# Editing an antibody against the BolA-like protein IbaG/YrbA

Our target is the acid stress-induced BolA-like protein IbaG/YrbA from Pleionea mediterranea. The site spans strands carrying both charged and small hydrophobic side chains, and a helical stretch near the C-terminus.

Target sequence: MAPEEIKQILEQAFDGADVAADGDGSHFKVRLVSETFDGLRPVKKQQMVYQVLNDHIKSGAIHALSIETYTPQEWEKASKLQLG

Starting antibody Fv: VH: EVQLVESGGDLVKPGGSLKLSCAASGFTFSYRAMSWVRQTPDKRLEWVATILLSGDSTYYPDSVKGRFTISRDNAKNTLYLQMSSLKSEDSAMYYCARNSLFSPGTFDYWGQGTLVTVSA VL: DIVMTQSPSSLTVTAGEKVTMSCTSSQSIPENLDGNLYLTWYQQKPGQPPKVLIYWASKRDSGVPDRFTGSGSGTDFTLTISSVQAEDLAVYYCQNAGKGPLTFGGGTKLELK

Predicted complex (target, then binder):
């Protein structure tokens, strides 16, 4: 499974979200920025992403998945720490 | 499809001012850090400015600090560069660039550029 | 400031040859929490803006052919093209993407015979 396919699936499921995906065909990393994560606990945000990709995880197309989810405010804070 | 379209490049005299604009589409503009990068006539690339999502945090190299101001209007999906006290060394193609989500100091999309020439 | 030095400044090769170009930084390039280095390679074809080829020193951007390989650590980085194609005619730039001021190498121009 290609990282671009995962990115497209997540973009369709999270309308207006900013999505990045990377991987080696077995282990994948995703980073999502969306206002829809506002007020949600970390476990809930993770569950929302897993639910969208669940069929591909069950089929073995995704062996391992690292998920990072941010509101825009959380992402800006993270960016200051890196760039600042 | 991501698009970045720069405008406002012109011929100006030393000491002059210009304001560049960049119209963005095809992504959620307010969720991305944005930058200006210039290419001088000898083909060297120089980072010019970066602005974070809200517009409250800006970063500049010493060569332009105090003379250039990066800004953004998230409601209009537009990035700006206000240039003042222009020098001949500022002559370049100015690119609007989007910062990568995985590598924020990387510029993952570039416009076609707008040409600034500073000449007596 | 981290100074990025590229060599050679230009290369002329025959299609199908393997090409290796060097990028050296004056200081160690920062890394993310997973140990990935903030070193980026760009390709700029004639008349076009730069385009990302490699980020994190070794990760190909989406759509970049397998013939492009980035490697290196610390201060010494390489870009390798395993079998040069006609469409690879470009200038290649490395970039410090991890520590302000963000800085670029002077470029390596690839020409084909």
């Amino acid at each position: 499974m290609a990282p671009e396919e995962i990115k497209q699936i997540l973009e369709q499921a999270f309308d207006g979200a900013d999505v990045a995906a990377d991987g080696d065909g077995s282990h994948f990393k995703v980073r999502l920025v969306s206002e829809t994560f506002d007020g949600l606990r970390p476990v809930k945000k993770q569950q929302m992403v897993y639910q969208v990709l669940n069929d591909h995880i069950k089929s073995g197309a995704i062996h391992a998945l690292s998920i990072e989810t941010y509101t825009p405010q959380e992402w800006e804070k993270a960016s200051k720490l890196q760039l600042g | 499809e991501v698009q970045l379209v720069e405008s406002g490049g012109d011929l100006v005299k030393p000491g002059g001012s210009l304001k560049l604009s960049c119209a963005a589409s095809g992504f959620t503009f307010s969720y991305r850090a944005m930058s200006w990068v210039r290419q001088t006539p000898d083909k060297r690339l120089e980072w010019v400015a970066t602005i974070l999502l809200s517009g409250d945090s800006t970063y500049y190299p010493d060569s332009v600090k105090g003379r250039f101001t990066i800004s953004r209007d998230n409601a209009k999906n537009t990035l700006y560069l206000q240039m003042s006290s222009l020098k001949s060394e500022d002559s370049a193609m100015y690119y609007c660039a989007r910062n990568s989500l995985f590598s924020p100091g990387t510029f993952d999309y570039w416009g076609q550029g707008t040409l600034v020439t500073v000449s007596a | 400031d981290i100074v990025m030095t590229q060599s050679p400044s230009s290369l002329t090769v025959t299609a199908g040859e393997k090409v290796t170009m060097s990028c050296t930084s004056s200081q160690s390039i920062p890394e993310n929490l997973d140990g990935n280095l903030y070193l980026t390679w760009y390709q700029q074809k004639p008349g076009q803006p730069p385009k990302v080829l490699i980020y994190w020193a070794s990760k190909r951007d989406s759509g970049v052919p397998d013939r492009f390989t980035g490697s290196g650590s610390g201060t010494d980085f390489t870009l390798t093209i395993s079998s040069v194609q006609a469409e690879d005619l470009a200038v290649y730039y490395c970039q410090n993407a991890g520590k302000g001021p963000l800085t670029f190498g002077g470029g390596t121009k690839l020409e084909l015979k």

H: and L: mark the antibody's heavy and light chains, each numbered sequentially, and residues without a prefix belong to the target. All the structures and binding effects we discuss come from computation, not measurement. We compare each mutant with the reference, the best design so far.

## H:Y31S and H:L53A

In CDR-H1, H:Tyr31 lies against Asp18, Val33, Ser34, Glu35 and Pro72. In CDR-H2, H:Leu53 rests on Pro72, Trp75 and Glu76. Owing to these edits, the complex is predicted to weaken greatly. Neither small replacement keeps a steady contact, the pose shifts, and H:Arg32 loses its salt bridge to Asp18. Together, the larger side chains probably hold this edge in place.

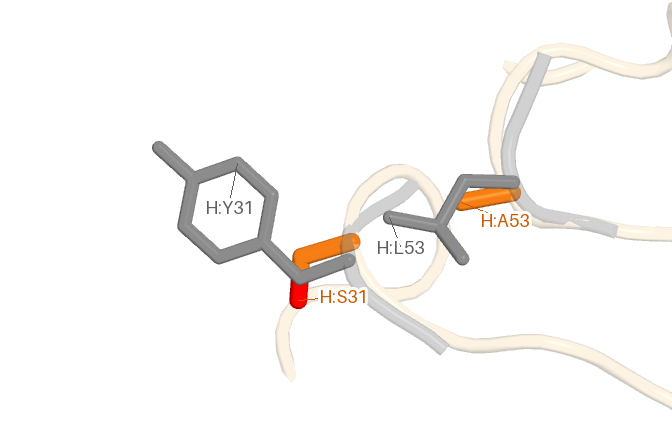
H:Y31S and H:L53A, with the old binder laid onto the new pose and old side chains gray, new ones orange; target residues, blue in these close-ups, are too distant to draw here. Only one of the repeated predictions is pictured each time, with dashes for its possible hydrogen bonds; the text counts only contacts that most of the models share.

## H:S54R and L:G98Y

H:Ser54 hydrogen-bonds to Glu76 through both backbone and side chain, while L:Gly98 grazes Gln82. We evaluate this pair and get a far looser predicted binder. Arginine forms a salt bridge with Glu76, but serine's hydrogen bonds disappear, and tyrosine adds little. Perhaps close hydrogen bonding suits Glu76 better than an exposed charge pair does.

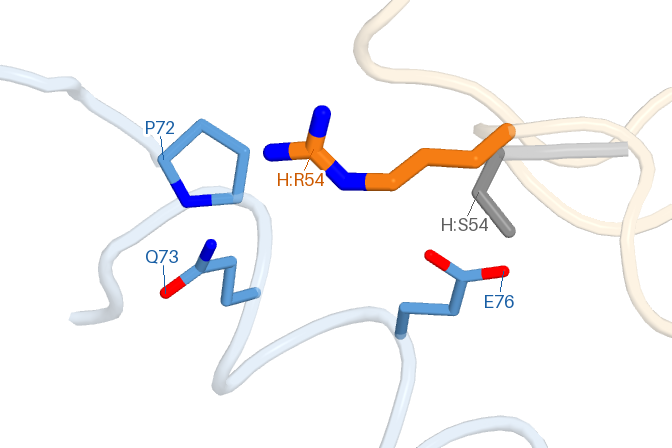
H:S54R beside Pro72, Gln73 and Glu76.

## H:L52E, H:L53I and L:S62E

H:Leu52 lies along Glu76, Ser79 and Lys80, next to H:Leu53 on the helix, and L:Ser62 brushes Glu4. The binder bearing these edits is predicted to stick far worse than the reference. No reliable pose emerges, so we cannot read new contacts. Repulsion is one possibility, since both new glutamates replace residues near target glutamates.

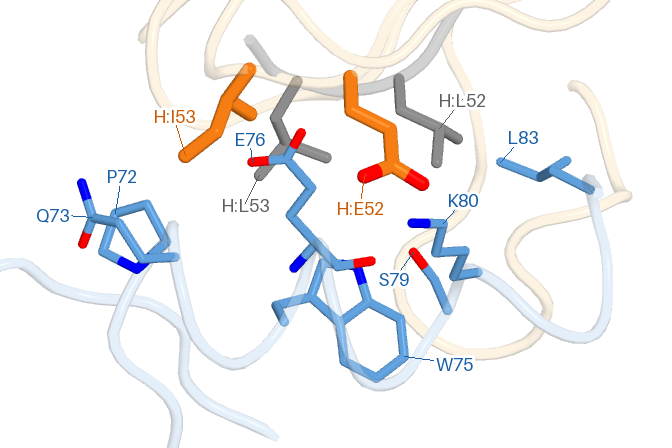
H:L52E and H:L53I with Pro72, Trp75, Glu76 and Lys80.

## H:T28I, H:P104V and L:K59R

H:Thr28 hydrogen-bonds to the Gly16 backbone, H:Pro104 in CDR-H3 touches Trp75, Gln82 and Leu83, and L:Lys59 pairs with Asp22. The predicted effect on binding is favorable. Isoleucine settles against Gly16 and Ala17, and arginine keeps the salt bridge. Valine touches Ser79, Gln82 and Leu83 and makes a backbone hydrogen bond to Gln82, plausibly using the amide hydrogen that proline lacks. We cannot divide the credit, and all three edits enter the reference.

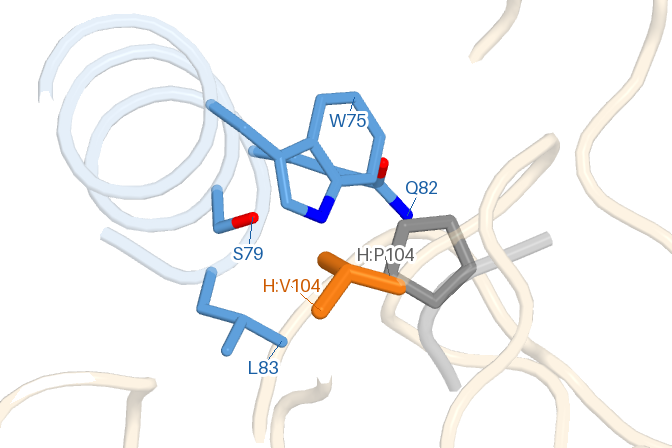
H:P104V among Trp75, Ser79, Gln82 and Leu83.

## H:Y31M and L:S62Y

H:Tyr31 now covers Asp18, Val33, Glu35 and Pro72, and L:Ser62 hydrogen-bonds to Glu4. Against the target, this form is predicted to perform far worse. Methionine reaches only Asp18 and Val33, while the new tyrosine leans on Glu4 without the hydrogen bond. A flexible chain may cover this patch less well than a ring.

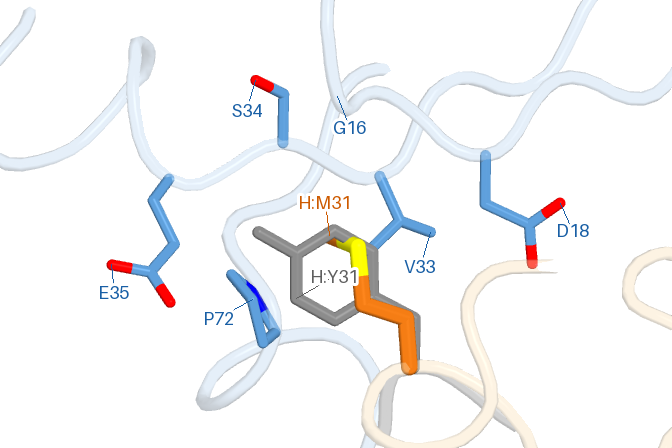
H:Y31M with Asp18, Val33, Glu35 and Pro72.

## H:Y31F, H:L101F and H:G105A

Along with H:Tyr31, we change H:Gly105, which skims Gln82, and H:Leu101, which nestles among Asp18, Val19, Ala20 and Trp75 and hydrogen-bonds through its backbone to Arg31. With these edits, the modelled complex weakens sharply. Yet both phenylalanines keep the old partners, H:Phe101 adds packing on Arg31 and Val33, and alanine makes only glancing contact. These contacts do not explain the loss.

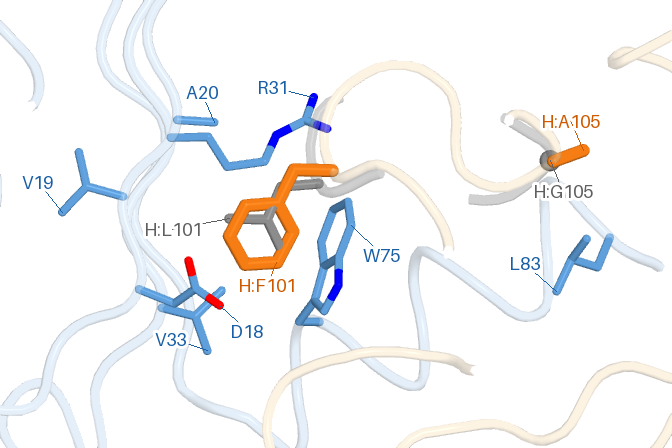
H:L101F and H:G105A with Asp18, Ala20, Arg31, Trp75 and Leu83.

## H:Y59R, H:L101I and H:G105D

H:Tyr59 rests on Leu83, H:Leu101 spans the strand and Trp75, and H:Gly105 sits at the edge of Gln82. This combination gives a much looser predicted binder. The pose changes, with isoleucine over Ala20, Ala21, Asp22 and Lys29, away from Trp75. Arginine still touches Leu83, and aspartate finds no steady partner. Branching close to the backbone may fit leucine's niche poorly.

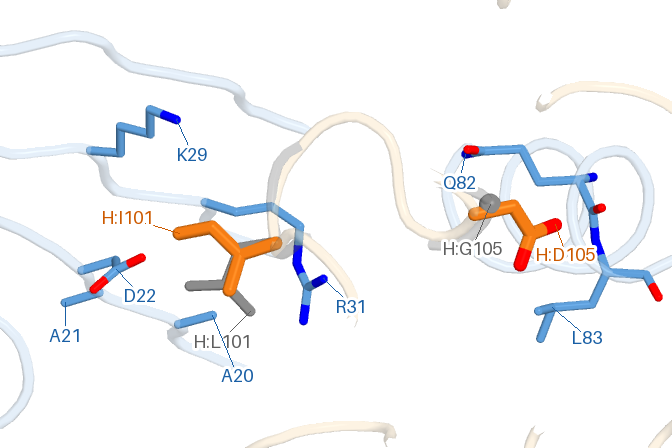
H:L101I and H:G105D with Ala20, Asp22, Lys29 and Gln82, the old binder laid onto the new pose.

## H:L52M, L:Y55W and L:R59H

H:Leu52 lies on the helix, while Asp22 takes a hydrogen bond from the framework residue L:Tyr55 and a salt bridge from L:Arg59. The binder bearing these edits is expected to stick less well. Methionine extends the packing to Leu83, but tryptophan loses the hydrogen bond and histidine scarcely reaches Asp22. Depriving that carboxylate of its polar partners is the likely cost.

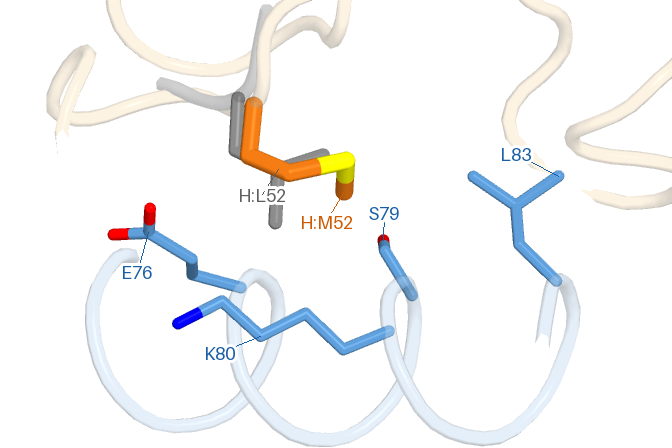
H:L52M along Glu76, Ser79, Lys80 and Leu83.

## H:R32S, H:L52F and H:S54F

H:Arg32 pairs with Asp18, H:Leu52 lines the helix, and H:Ser54 hydrogen-bonds to Glu76. Here the computed effect on binding is unfavorable. H:Phe52 adds Leu83, and H:Phe54 spreads over Pro72, Gln73 and Glu76. But the Asp18 salt bridge and the side-chain hydrogen bond to Glu76 are gone, and the extra packing apparently does not compensate.

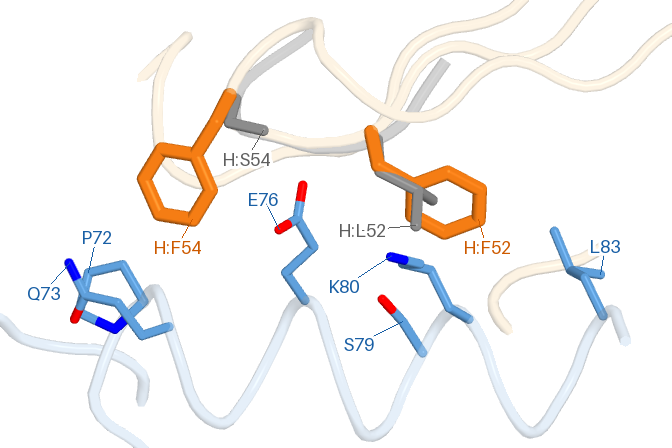
H:L52F and H:S54F with Pro72, Gln73, Glu76, Lys80 and Leu83.

## H:L52I, H:G55Y and H:S103E

H:Leu52 touches Glu76, Ser79 and Lys80, whereas H:Gly55 only brushes Glu76 and H:Ser103 only brushes Gln82. Against the target, this form fares far worse in the prediction. Isoleucine trades Lys80 for Leu83, tyrosine finds no steady contact, and glutamate grazes Arg31 and Gln82. Such modest changes hardly explain the drop, though replacing glycine could strain the loop.

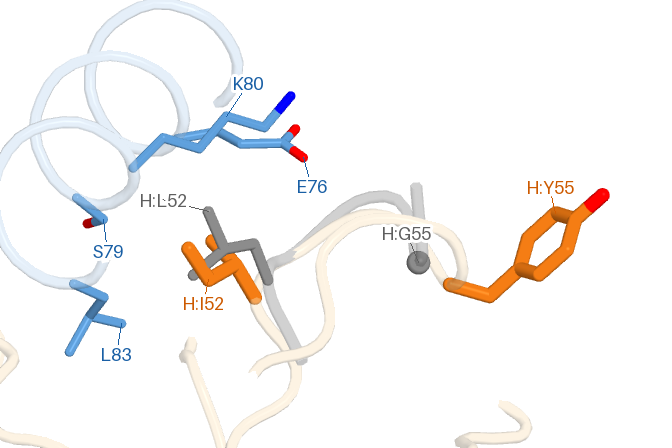
H:L52I and H:G55Y with Glu76, Ser79, Lys80 and Leu83.

## H:R32K, H:S103I and L:Y38Q

H:Arg32 holds Asp18, H:Ser103 skims Gln82, and L:Tyr38 in CDR-L1 leans on that same glutamine. With these edits, the complex is predicted to stay about as strong as before, and we keep the reference. Lysine preserves the salt bridge, while the other replacements make no steady contact. This suggests that either positive side chain can serve Asp18, and that L:Tyr38 is not essential.

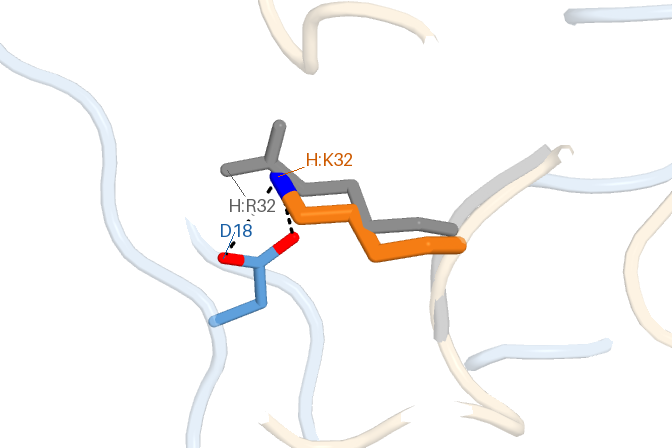
H:R32K facing Asp18.

## H:I28A, H:L101V and L:S62Y

H:Ile28 covers Gly16 and Ala17, H:Leu101 reaches from the strand to Trp75, and L:Ser62 bonds to Glu4. Evaluating this trio gives a far looser predicted binder. In a different pose, alanine loses contact, tyrosine lands around Asp22 and Gly23, and valine sits over Ala20, Asp22 and Lys29. Valine's displacement echoes isoleucine's, which supports our suspicion about branching near the backbone.

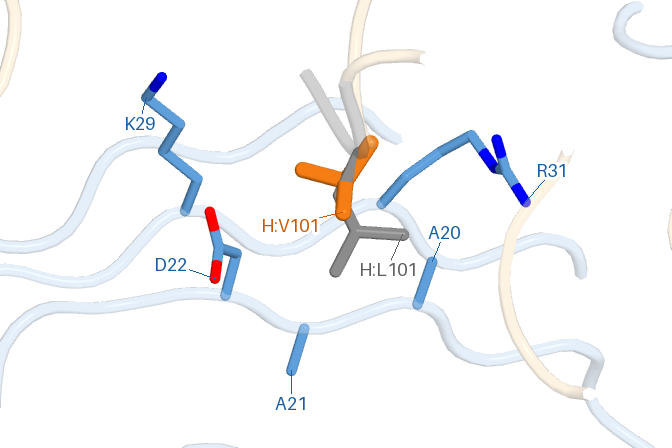
H:L101V with Ala20, Asp22, Lys29 and Arg31, the old binder laid onto the new pose.

## L:L33K and L:G100L

L:Leu33 in CDR-L1 has no steady partner, and L:Gly100 in CDR-L3 just brushes Leu83. The binder bearing these edits is predicted to stick better than the reference. The new leucine packs against Leu83, and lysine comes within glancing reach of Glu68. Covering a hydrophobic side chain seems the likelier benefit, although the charge may help. We carry both edits forward.

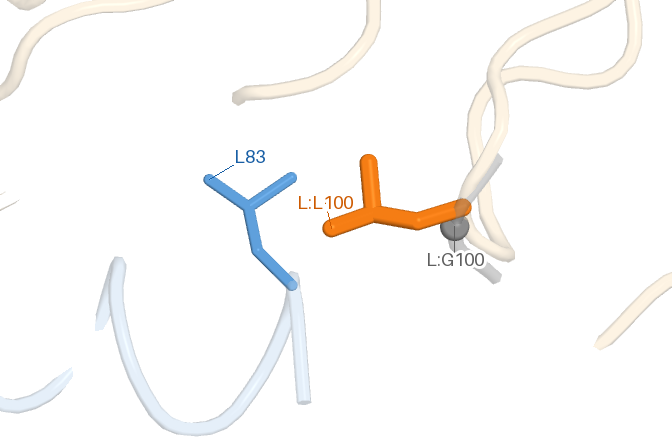
L:G100L beside Leu83.

## H:I28Y, H:L101D and L:A97N

H:Ile28 lies on Gly16 and Ala17, H:Leu101 sits between Asp18, Val19, Ala20 and Trp75, and L:Ala97 grazes Gln82. The predicted effect is strongly unfavorable for binding. Tyrosine extends to Asp18, and asparagine has no steady contact. Aspartate pairs with Arg31, but it loses Trp75 and sits near the like charge of Asp18, whose bridge to H:Arg32 breaks. A carboxylate probably suits this partly hydrophobic niche badly.

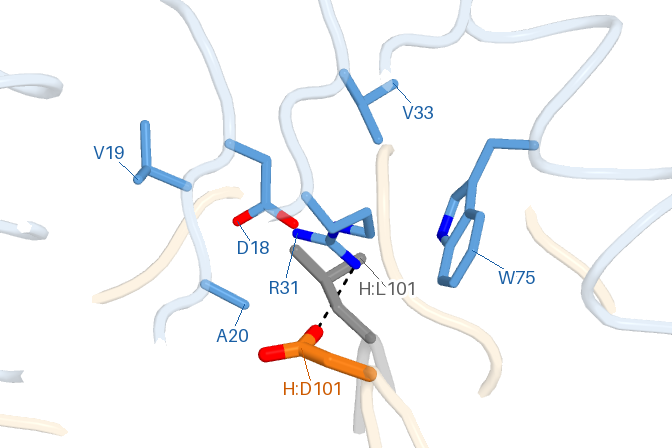
H:L101D with Asp18, Ala20, Arg31 and Trp75.

## H:S57G, L:K33R and L:Y38W

H:Ser57 and L:Lys33 lightly touch Lys80 and Glu68 respectively, and L:Tyr38 rests on Gln82. Against the target, this form is predicted to perform worse. Tryptophan keeps the Gln82 contact, but glycine and arginine have no steady partners, and H:Leu52 slips off Ser79. These small changes offer no clear cause.

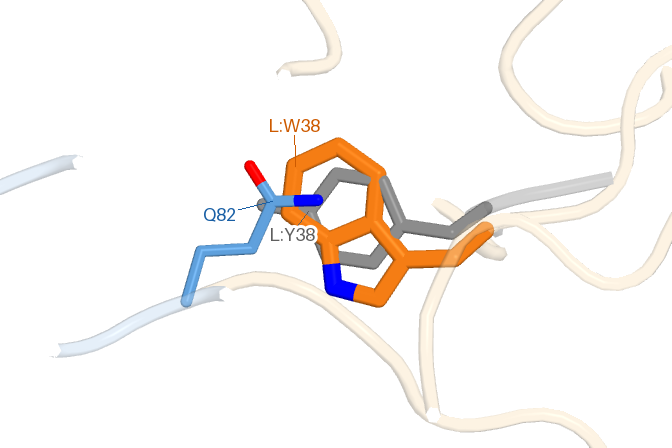
L:Y38W beside Gln82.

## H:A33V, H:S57T and H:F102L

H:Ala33 has no steady contact, H:Ser57 brushes Lys80, and H:Phe102 spreads across Ala20, Ala21, Asp22, Lys29 and Arg31. Owing to these edits, the modelled complex strengthens. Valine grazes Ser79, and threonine still brushes Lys80. Leucine covers just Ala20 and Asp22 but makes a backbone hydrogen bond to Arg31. Meanwhile H:Leu101 adds packing on Arg31 and Val33, and H:Val104 reaches Trp75, so CDR-H3 may be seating better. All three edits join the reference.

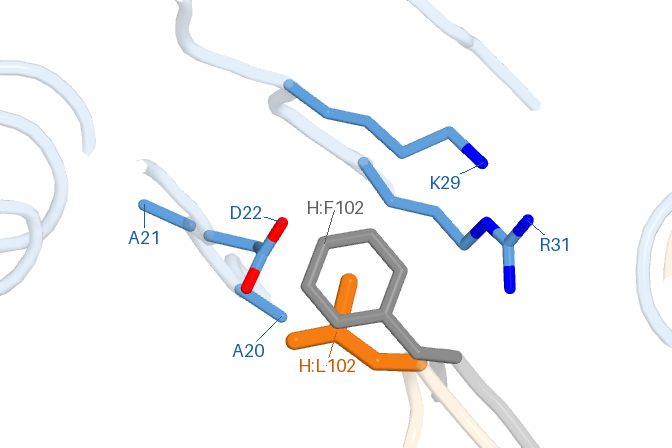
H:F102L with Ala20, Ala21, Asp22, Lys29 and Arg31.

## H:L101Q, L:R59P and L:L100I

H:Leu101 now touches Asp18, Val19, Ala20, Arg31, Val33 and Trp75, while L:Arg59 pairs with Asp22 and L:Leu100 covers Leu83. This combination yields a looser predicted binder than the reference. Glutamine hydrogen-bonds to Trp75 but gives up packing on Val19, Arg31 and Val33. Proline cannot keep the salt bridge, though isoleucine still covers Leu83. Either the lost packing or the lost charge could be responsible.

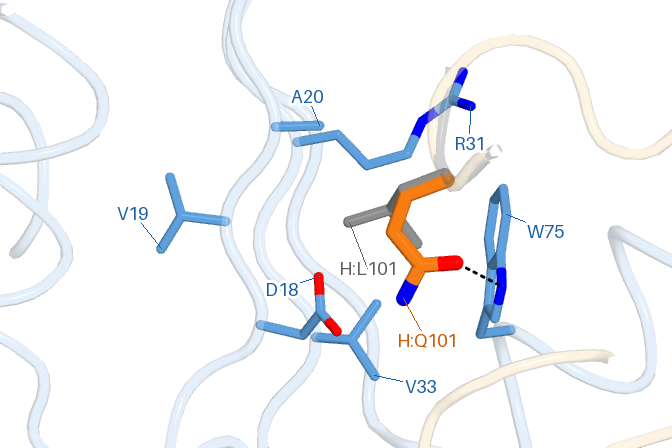
H:L101Q among Asp18, Val19, Ala20, Arg31, Val33 and Trp75.

## What this target wants from a binder

Our best design carries H:T28I, H:A33V, H:S57T, H:F102L, H:P104V, L:L33K, L:K59R and L:G100L. It is predicted to bind far better than the starting antibody, with a confidently modelled interface.

Final sequence: VH: EVQLVESGGDLVKPGGSLKLSCAASGFIFSYRVMSWVRQTPDKRLEWVATILLSGDTTYYPDSVKGRFTISRDNAKNTLYLQMSSLKSEDSAMYYCARNSLLSVGTFDYWGQGTLVTVSA VL: DIVMTQSPSSLTVTAGEKVTMSCTSSQSIPENKDGNLYLTWYQQKPGQPPKVLIYWASRRDSGVPDRFTGSGSGTDFTLTISSVQAEDLAVYYCQNAGKLPLTFGGGTKLELK

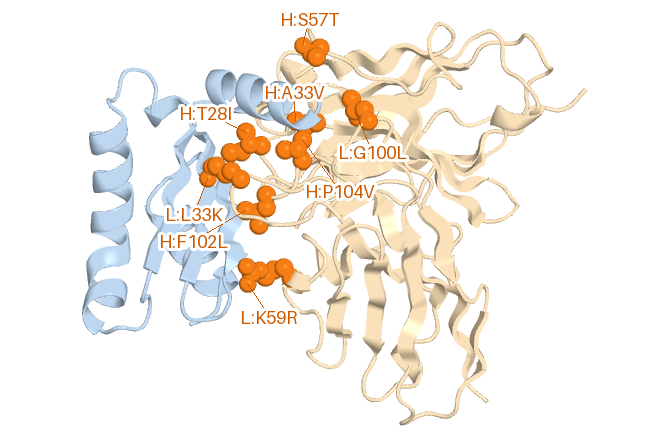
The whole final complex, with the target pale blue, the binder pale orange and side chains that differ from the start as orange spheres.

Because the edits come in groups, our lessons about single positions are inferences. At the center, the predictions favor medium-sized aliphatic side chains. H:Leu101 joins the strands to Trp75, H:Leu102 covers Ala20, and both make backbone hydrogen bonds to Arg31. H:Val104 bonds likewise to Gln82 and shares Leu83 with L:Leu100 and H:Tyr59.

Around that center, they favor H:Tyr31 across Val33, Glu35 and Pro72, H:Ile28 on the Gly16 loop, and H:Leu52 and H:Leu53 along the helix. The target's charges call for matched partners: arginine or lysine at H:32 for Asp18, L:Arg59 and L:Tyr55 for Asp22, and the small hydroxyl of H:Ser54 for Glu76. In the final model, L:Lys33 also pairs with Glu68, and L:Asp34 with Lys29.

The predictions argue against replacing H:Tyr31, H:Leu52 or H:Leu101, even with close relatives, since every mutant that does so falls behind. They also discourage placing acids near the target's acids, and giving up salt bridges or hydrogen bonds for extra bulk.